Student: The target is a DUF541 domain-containing protein from Vibrio: MMGRKYKIKYLINTFLILLLSAISFSSMSGSLEIDVTKINPSELDSIRPKIIIQNGEVRLSKVGFSTEKLVLDKPLEHSEARKKLYENVKSMLEKNKNILADIEEGKIPFPNESTKSSVTEALQFNDDFLESASDTLGSDVIDSNKLYFSTSYKGENVVISEVKDWTALEKRSISQVMSDPDNIVNTRLNRPGAVKRASVENGREIIRDLKKGGGEIKKVTAFMISDVLETNYRRMGFSTPNCF

The starting binder is a nanobody: AVQLQASGGGFVQPGGSLRLSCAASGFRSNNYVVGWFRQAPGKEREFVSAINQFDGSTYYADSVKGRFTISRDNSKNTVYLQMNSLRAEDTATYYCAAEIGPEFPVDVPGEYRYWGQGTQVTVSS

In silico complex, binder last:
């Protein structure tokens, strides 16, 4: 009985978020969605990245990328997958704090203040996401509707998404997207070794998981906090919701 | 570590006013929601009000609409709950809570990860 009340209130809050996005319409961060009922199974295959390694032509593919799904349905001490993810999140969190400290101390060169501000802001959001995920994964919380999708490139974690299924609303929410902080810096500074489009691969696997399940979920939503994340999600077919 | 501290409770006569404060620390960004909940002895925690720190959106329980106003001062990482026209039924321990992002029902206490200590509000003649 309490779950139905909460599900109804969540729908109201989702509409308020979507309405605010529509009122403030722009290319800035905000709520985005994709209708998965409009995605043919063949389109899922075609939107999956492939590395076609021909000299000078590199496309994202399964080769080098892997995505692992964790359902938060077991305690930490009873799930090797949960332990592994928890340790990865803690390691990323420590790195993120160290990089932020290095920026504050002037140890990282930037081409301009705009780039420094962009990297700093991304790392600040990432710190909050990593801290929150660490708190959840390390706790006694069990919630079979909470999932984590972690994408690795050549064995190294690059992107982790926290996902919540709202079955009564027929919706999957991408509530948090965390990144390897070295990759945040490397991508924004266009450094060698930057792993590009990892969030695109991660998002495609979240959608693929729904199509494999055959469940009642009809859309995936996300709240965009940066232009980079928004660009990647629009590349996957996410768009500003039609109001109501 | 995220920490929340609620303050500003006290004794007040019916029809009076109080302002509660919730000081947040440990967040690196403004992408979080702060919620106010209250609990009278022997009762479940009840939603009062919430504010999304990223976009300033506000939310109110029907029982407090028009009497309570939630606001923020981002320079101090502090959220305020201005409580006017207080009634005896507003007597409770008030708690502030916080959660990352807006992708959850803000009126559900179980969706908030971080909780402050309570501050007592007593409305009595």
């Amino acid at each position: 009985m309490m779950g139905r009340k909460y599900k109804i209130k969540y729908l109201i809050n989702t509409f308020l978020i979507l309405l605010l996005s529509a009122i403030s319409f722009s290319s800035m961060s905000g709520s985005l969605e994709i209708d998965v009922t409009k995605i043919n199974p063949s389109e899922l295959d075609s939107i999956r990245p492939k590395i076609i390694i021909q000299n000078g032509e590199v496309r994202l593919s399964k080769v080098g990328f892997s995505t692992e799904k964790l359902v938060l349905d077991k305690p930490l001490e009873h799930s090797e997958a949960r332990k592994k993810l928890y340790e990865n999140v803690k390691s990323m969190l420590e790195k993120n704090k160290n990089i932020l400290a290095d920026i504050e101390e002037g140890k990282i060169p930037f081409p301009n203040e705009s780039t420094k501000s962009s990297v700093t802001e991304a790392l600040q959001f990432n710190d909050d996401f990593l801290e929150s995920a660490s708190d959840t994964l390390g706790s006694d919380v069990i919630d079979s509707n909470k999932l984590y999708f972690s994408t690795s490139y050549k064995g190294e974690n690059v992107v982790i998404s926290e996902v919540k299924d709202w079955t009564a609303l027929e919706k999957r929410s991408i509530s948090q997207v965390m990144s390897d902080p070295d990759n945040i810096v490397n991508t924004r500074l266009n450094r060698p070794g930057a792993v590009k489009r990892a969030s695109v691969e991660n998002g495609r696997e979240i959608i693929r998981d729904l199509k494999k399940g055959g469940g009642e979920i009809k859309k995936v939503t996300a709240f965009m906090i940066s232009d980079v994340l928004e660009t990647n999600y629009r590349r996957m077919g996410f768009s500003t919701p039609n109001c109501f | 570590a995220v920490q929340l501290q609620a303050s500003g409770g006290g004794f007040v006569q019916p029809g009076g006013s109080l302002r509660l404060s919730c000081a947040a620390s440990g967040f690196r960004s403004n992408n979080y929601v702060v919620g106010w909940f209250r609990q009278a002895p022997g009762k479940e925690r009840e939603f009062v009000s919430a504010i999304n720190q990223f976009d300033g959106s506000t939310y109110y329980a029907d029982s407090v609409k028009g009497r309570f106003t939630i606001s923020r001062d981002n320079s101090k990482n502090t959220v305020y709950l201005q409580m006017n026209s207080l009634r005896a039924e507003d007597t409770a321990t008030y708690y502030c809570a916080a959660e990352i992002g807006p992708e959850f029902p803000v009126d559900v206490p179980g969706e908030y990860r971080y909780w402050g200590q309570g501050t007592q509000v007593t409305v009595s003649s």

How does it sit?

Tutor: All structures and binding effects here are model predictions, so experiments might show something different. With each chain numbered sequentially, CDR1 lies along the target helix bearing Q124, F125 and D128, and CDR2 touches target F125 and F223. CDR3 extends from target S132 and D135 to the target's strand residues W166 and F223.

Student: What does the replacement P105S do in CDR3?

Tutor: Predicted binding is reduced. Proline rests against target W166, whereas the serine variant has no reliable pose. A small polar group probably substitutes poorly for that ring-to-ring contact.

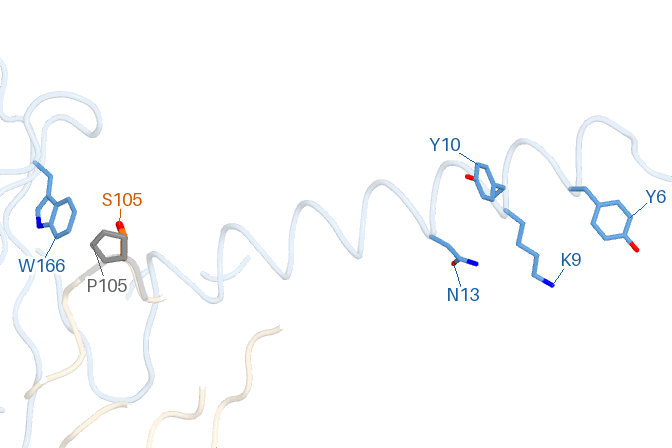
P105S near target Y6 and W166, with the old side chain gray, the new one orange and target residues blue. Only one of the repeated predictions is pictured each time, with dashes for its possible hydrogen bonds; the discussion ignores those that don't recur across predictions.

Student: And E103P, in the same loop?

Tutor: Predicted binding is essentially unchanged. Proline keeps the contact with target F223 but gives up target S175 and a hydrogen bond to target T221. The pose shifts and binder E111 meets target W166, which may compensate.

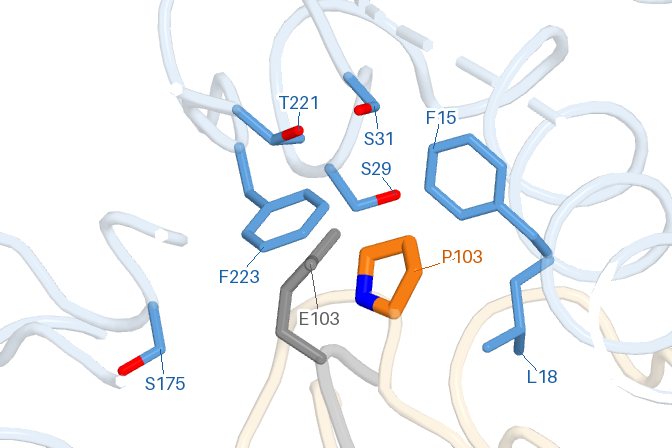
E103P beside target S175, T221 and F223.

Student: What about Y114L, at the end of CDR3?

Tutor: This round shows no clear predicted gain or loss. Tyrosine's hydrogen bond to target D135 goes, and leucine finds no lasting partner. The shifted pose adds contacts elsewhere, including a hydrogen bond from binder D55 to target S29.

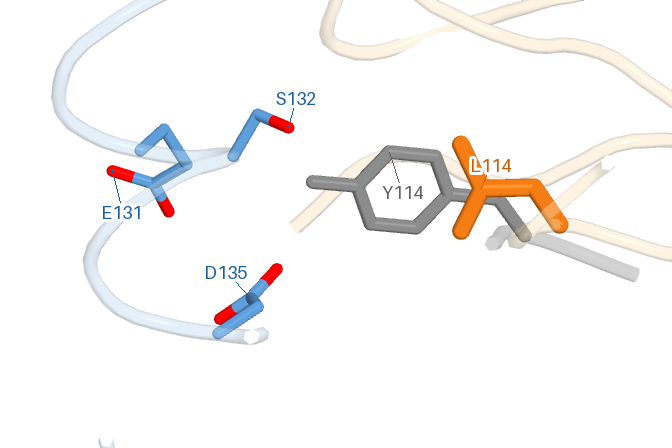
Y114L with target E131, S132 and D135.

Student: Next door, R113I?

Tutor: A large predicted loss, so the start remains the incumbent. Arginine hydrogen-bonds to the side chain and backbone of target S132. Isoleucine's side chain cannot, a plausible cause, although the variant cannot be placed with confidence.

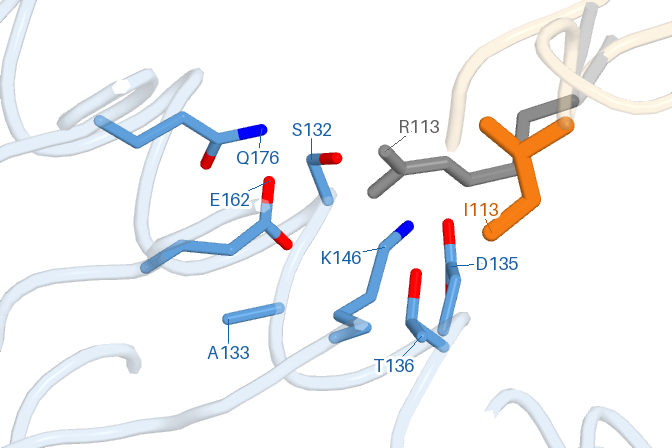
R113I near target S132, T136 and K146.

Student: How does N31Y fare in CDR1?

Tutor: Predicted binding is improved, and this becomes the incumbent. Asparagine touches only target F125; in a shifted pose, tyrosine also reaches target F129, F223 and I225. Its ring appears to fill a hydrophobic patch between helix and strand.

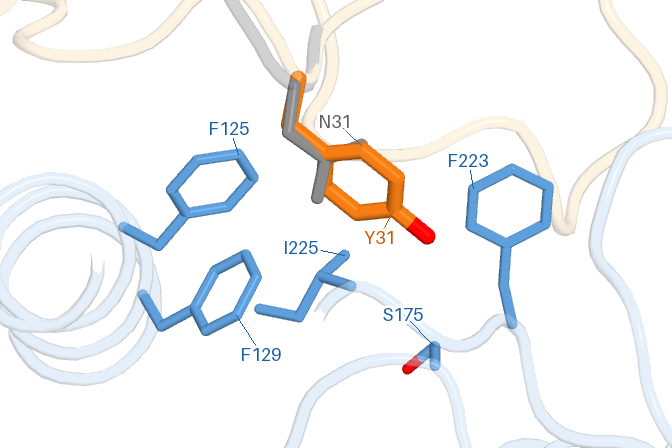
N31Y among target F125, F129, F223 and I225.

Student: With that carried forward, what does R28N do in the same loop?

Tutor: It brings a large predicted loss. In the incumbent, arginine lies against target L100, Q124 and D127, forming a salt bridge with D127. Asparagine keeps the Q124 contact and the backbone bond to target D128, but loses L100 and offers D127 only a hydrogen bond. Both reach and charge seem useful.

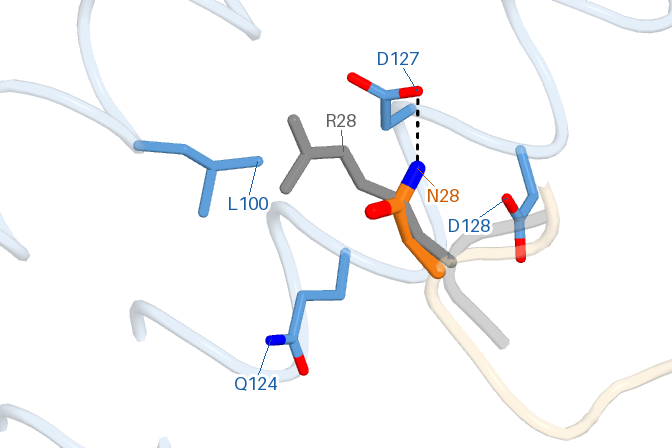
R28N with target L100, Q124, D127 and D128.

Student: Back in CDR3, what does R113Y do?

Tutor: Predicted binding is greatly reduced. In the incumbent, arginine hydrogen-bonds to target S132 and T136 and forms a salt bridge with target E162. The tyrosine variant has no dependable pose; a rigid, neutral ring may suit this polar site poorly.

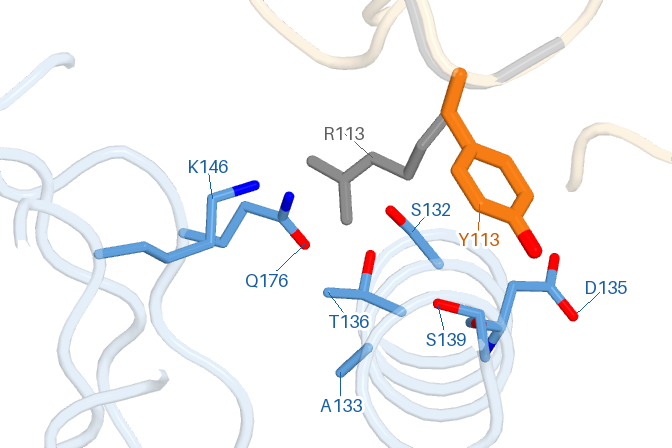
R113Y laid onto the earlier pose, near target S132 and T136.

Student: And S29R, in CDR1?

Tutor: Predicted binding is sharply reduced. Serine hydrogen-bonds to target D128 through both backbone and side chain. Arginine trades these for a salt bridge with target E121, while the pose shifts and binder F27 and R28 lose packing. The small hydroxyl probably helps seat the whole loop.

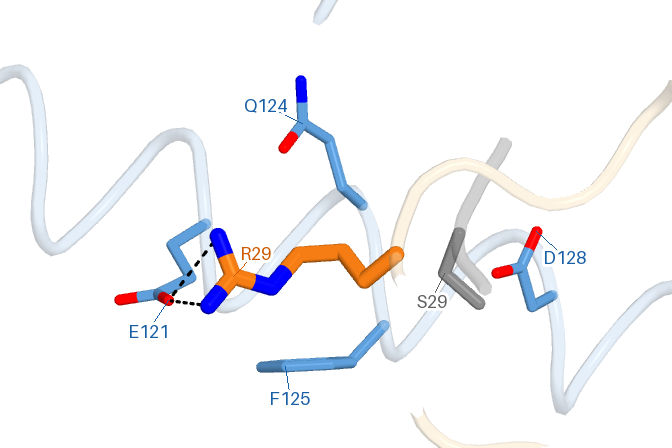
S29R with target E121, F125 and D128.

Student: What happens with F27R, two positions away?

Tutor: This round gives a large predicted loss. Phenylalanine lies against target D128. Arginine might seem a natural partner for that acid, but the variant's pose is uncertain, so the contacts leave the loss unexplained.

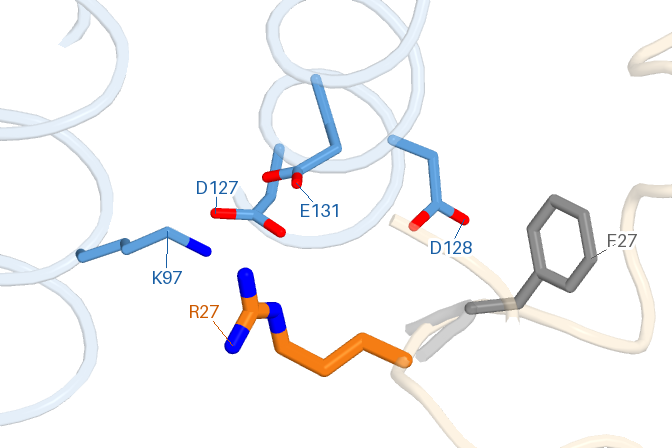
F27R laid onto the earlier pose, near target D127, D128 and E131.

Student: And R113K?

Tutor: A large predicted gain makes this the incumbent. In a shifted pose, lysine still touches target S132 and hydrogen-bonds to target T136, and no longer sits close to the positive target K146. Less repulsion may help, but the S132 hydrogen bonds and the salt bridge to target E162 also go, so the explanation is incomplete.

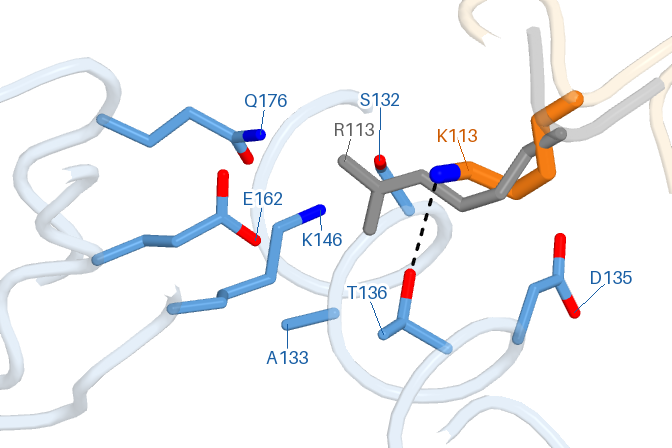
R113K with target S132, T136, K146 and E162.

Student: Keeping N31Y+R113K, what about D107E in CDR3?

Tutor: Predicted binding stays about level. Aspartate has no stable contact, and the longer glutamate only grazes target I23 and S24.

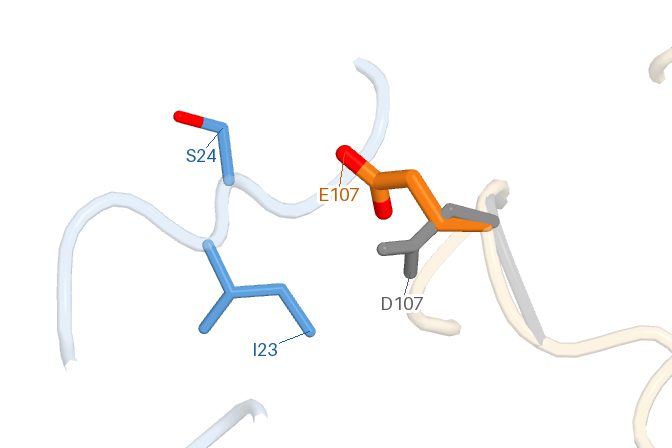
D107E near target I23 and S24, with the old binder laid onto the new pose.

Student: Further along, E111W?

Tutor: That is a predicted loss. Glutamate rests on target W166; tryptophan touches it too and adds target K164 as the pose shifts. The extra contact does not explain the decline.

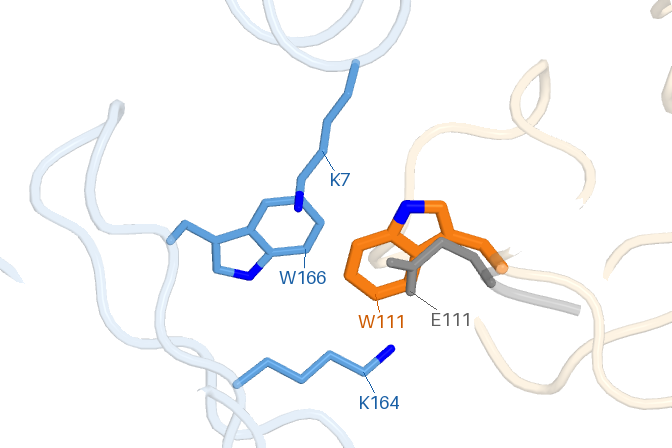
E111W beside target K164 and W166.

Student: How does K113S compare?

Tutor: Predicted binding is much reduced. Lysine's contacts with target S132 and T136 disappear. Serine is polar, but apparently too short to reach.

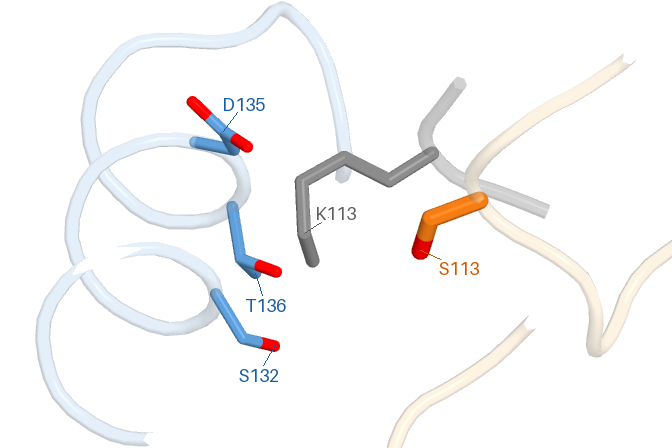
K113S with target S132, D135 and T136.

Student: What does S57G do in CDR2?

Tutor: It leaves predicted binding about unchanged. Serine merely brushes target I17 and glycine has no lasting contact, so there seems little to lose.

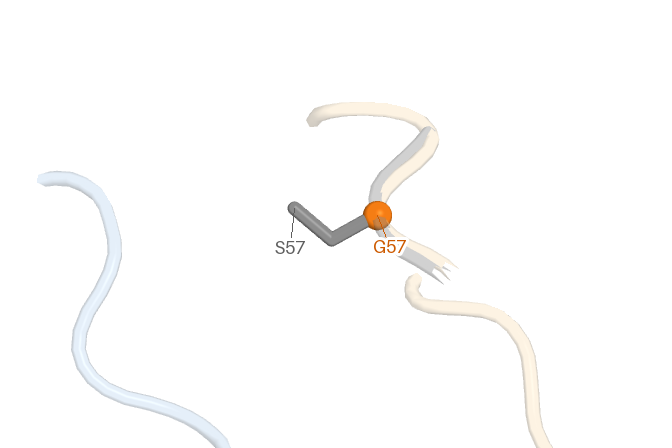
S57G, with the old binder laid onto the new pose and no target residue close enough to draw.

Student: And T58N, beside it?

Tutor: Predicted binding is about the same. Neither side chain engages the target consistently.

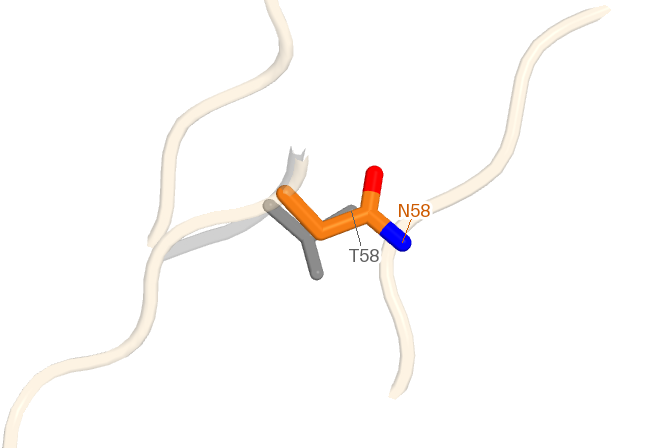
T58N, with no target residue close enough to draw.

Student: What about V106A in CDR3?

Tutor: The round brings no appreciable predicted change. Neither valine nor alanine holds a target contact, unlike the adjacent binder P105.

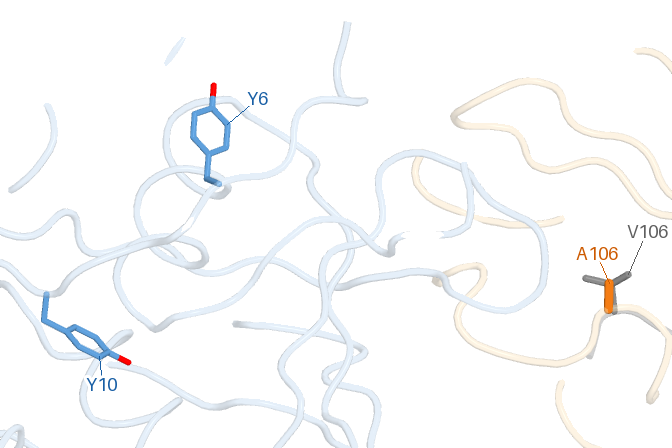
V106A with target Y6 and Y10.

Student: And K113L?

Tutor: The predicted loss is large. Leucine still touches target S132 but cannot hydrogen-bond to target T136. The pose shifts, separating binder F27 from target D128 and binder F54 from target F125. Packing alone appears insufficient here.

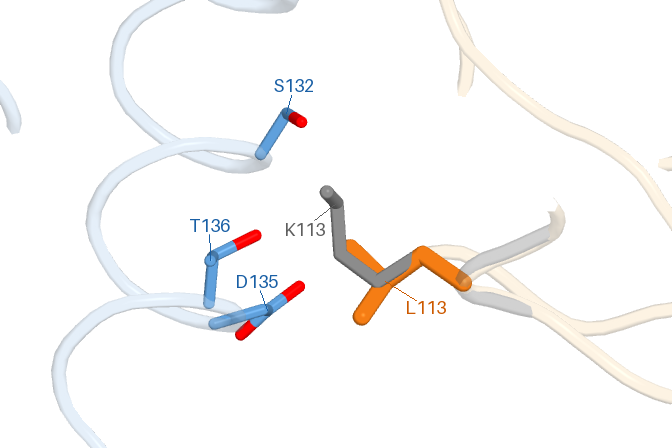
K113L near target S132 and T136, with the old binder laid onto the new pose.

Student: Which design comes out best?

Tutor: N31Y+R113K, with a confidently modelled interface and a large predicted gain over the start: AVQLQASGGGFVQPGGSLRLSCAASGFRSNYYVVGWFRQAPGKEREFVSAINQFDGSTYYADSVKGRFTISRDNSKNTVYLQMNSLRAEDTATYYCAAEIGPEFPVDVPGEYKYWGQGTQVTVSS

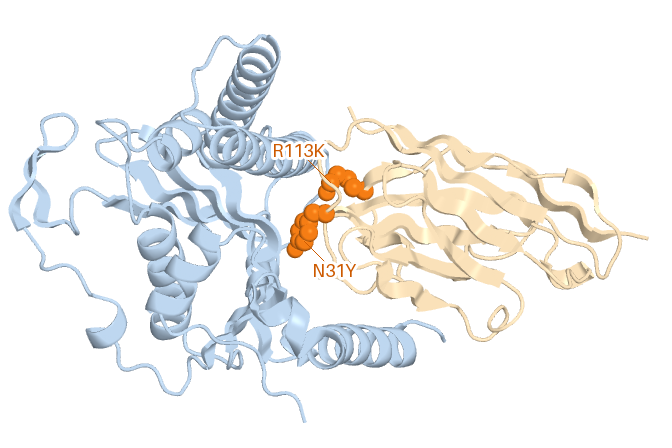
The whole complex, with the target pale blue, the binder pale orange and the N31Y+R113K side chains as orange spheres.

Student: So what does this target want from a binder?

Tutor: The predictions favor a CDR1 fitted closely to the acidic helix: binder F27 against target D128, the long, positive binder R28 at target D127, and the small binder S29 hydrogen-bonding to target D128. They also favor an aromatic at binder position 31, covering target F125, F129, F223 and I225.

In CDR3, they favor binder P105 against target W166 and a long, flexible, positive side chain at binder position 113, with lysine ahead of arginine. Binder positions 57, 58, 103, 106, 107 and 114 are predicted to tolerate the replacement tried at each.

The predictions argue against arginine at binder positions 27 or 29, despite the nearby acids, as well as asparagine at 28, serine at 105, tryptophan at 111, and short, hydrophobic or aromatic side chains at 113.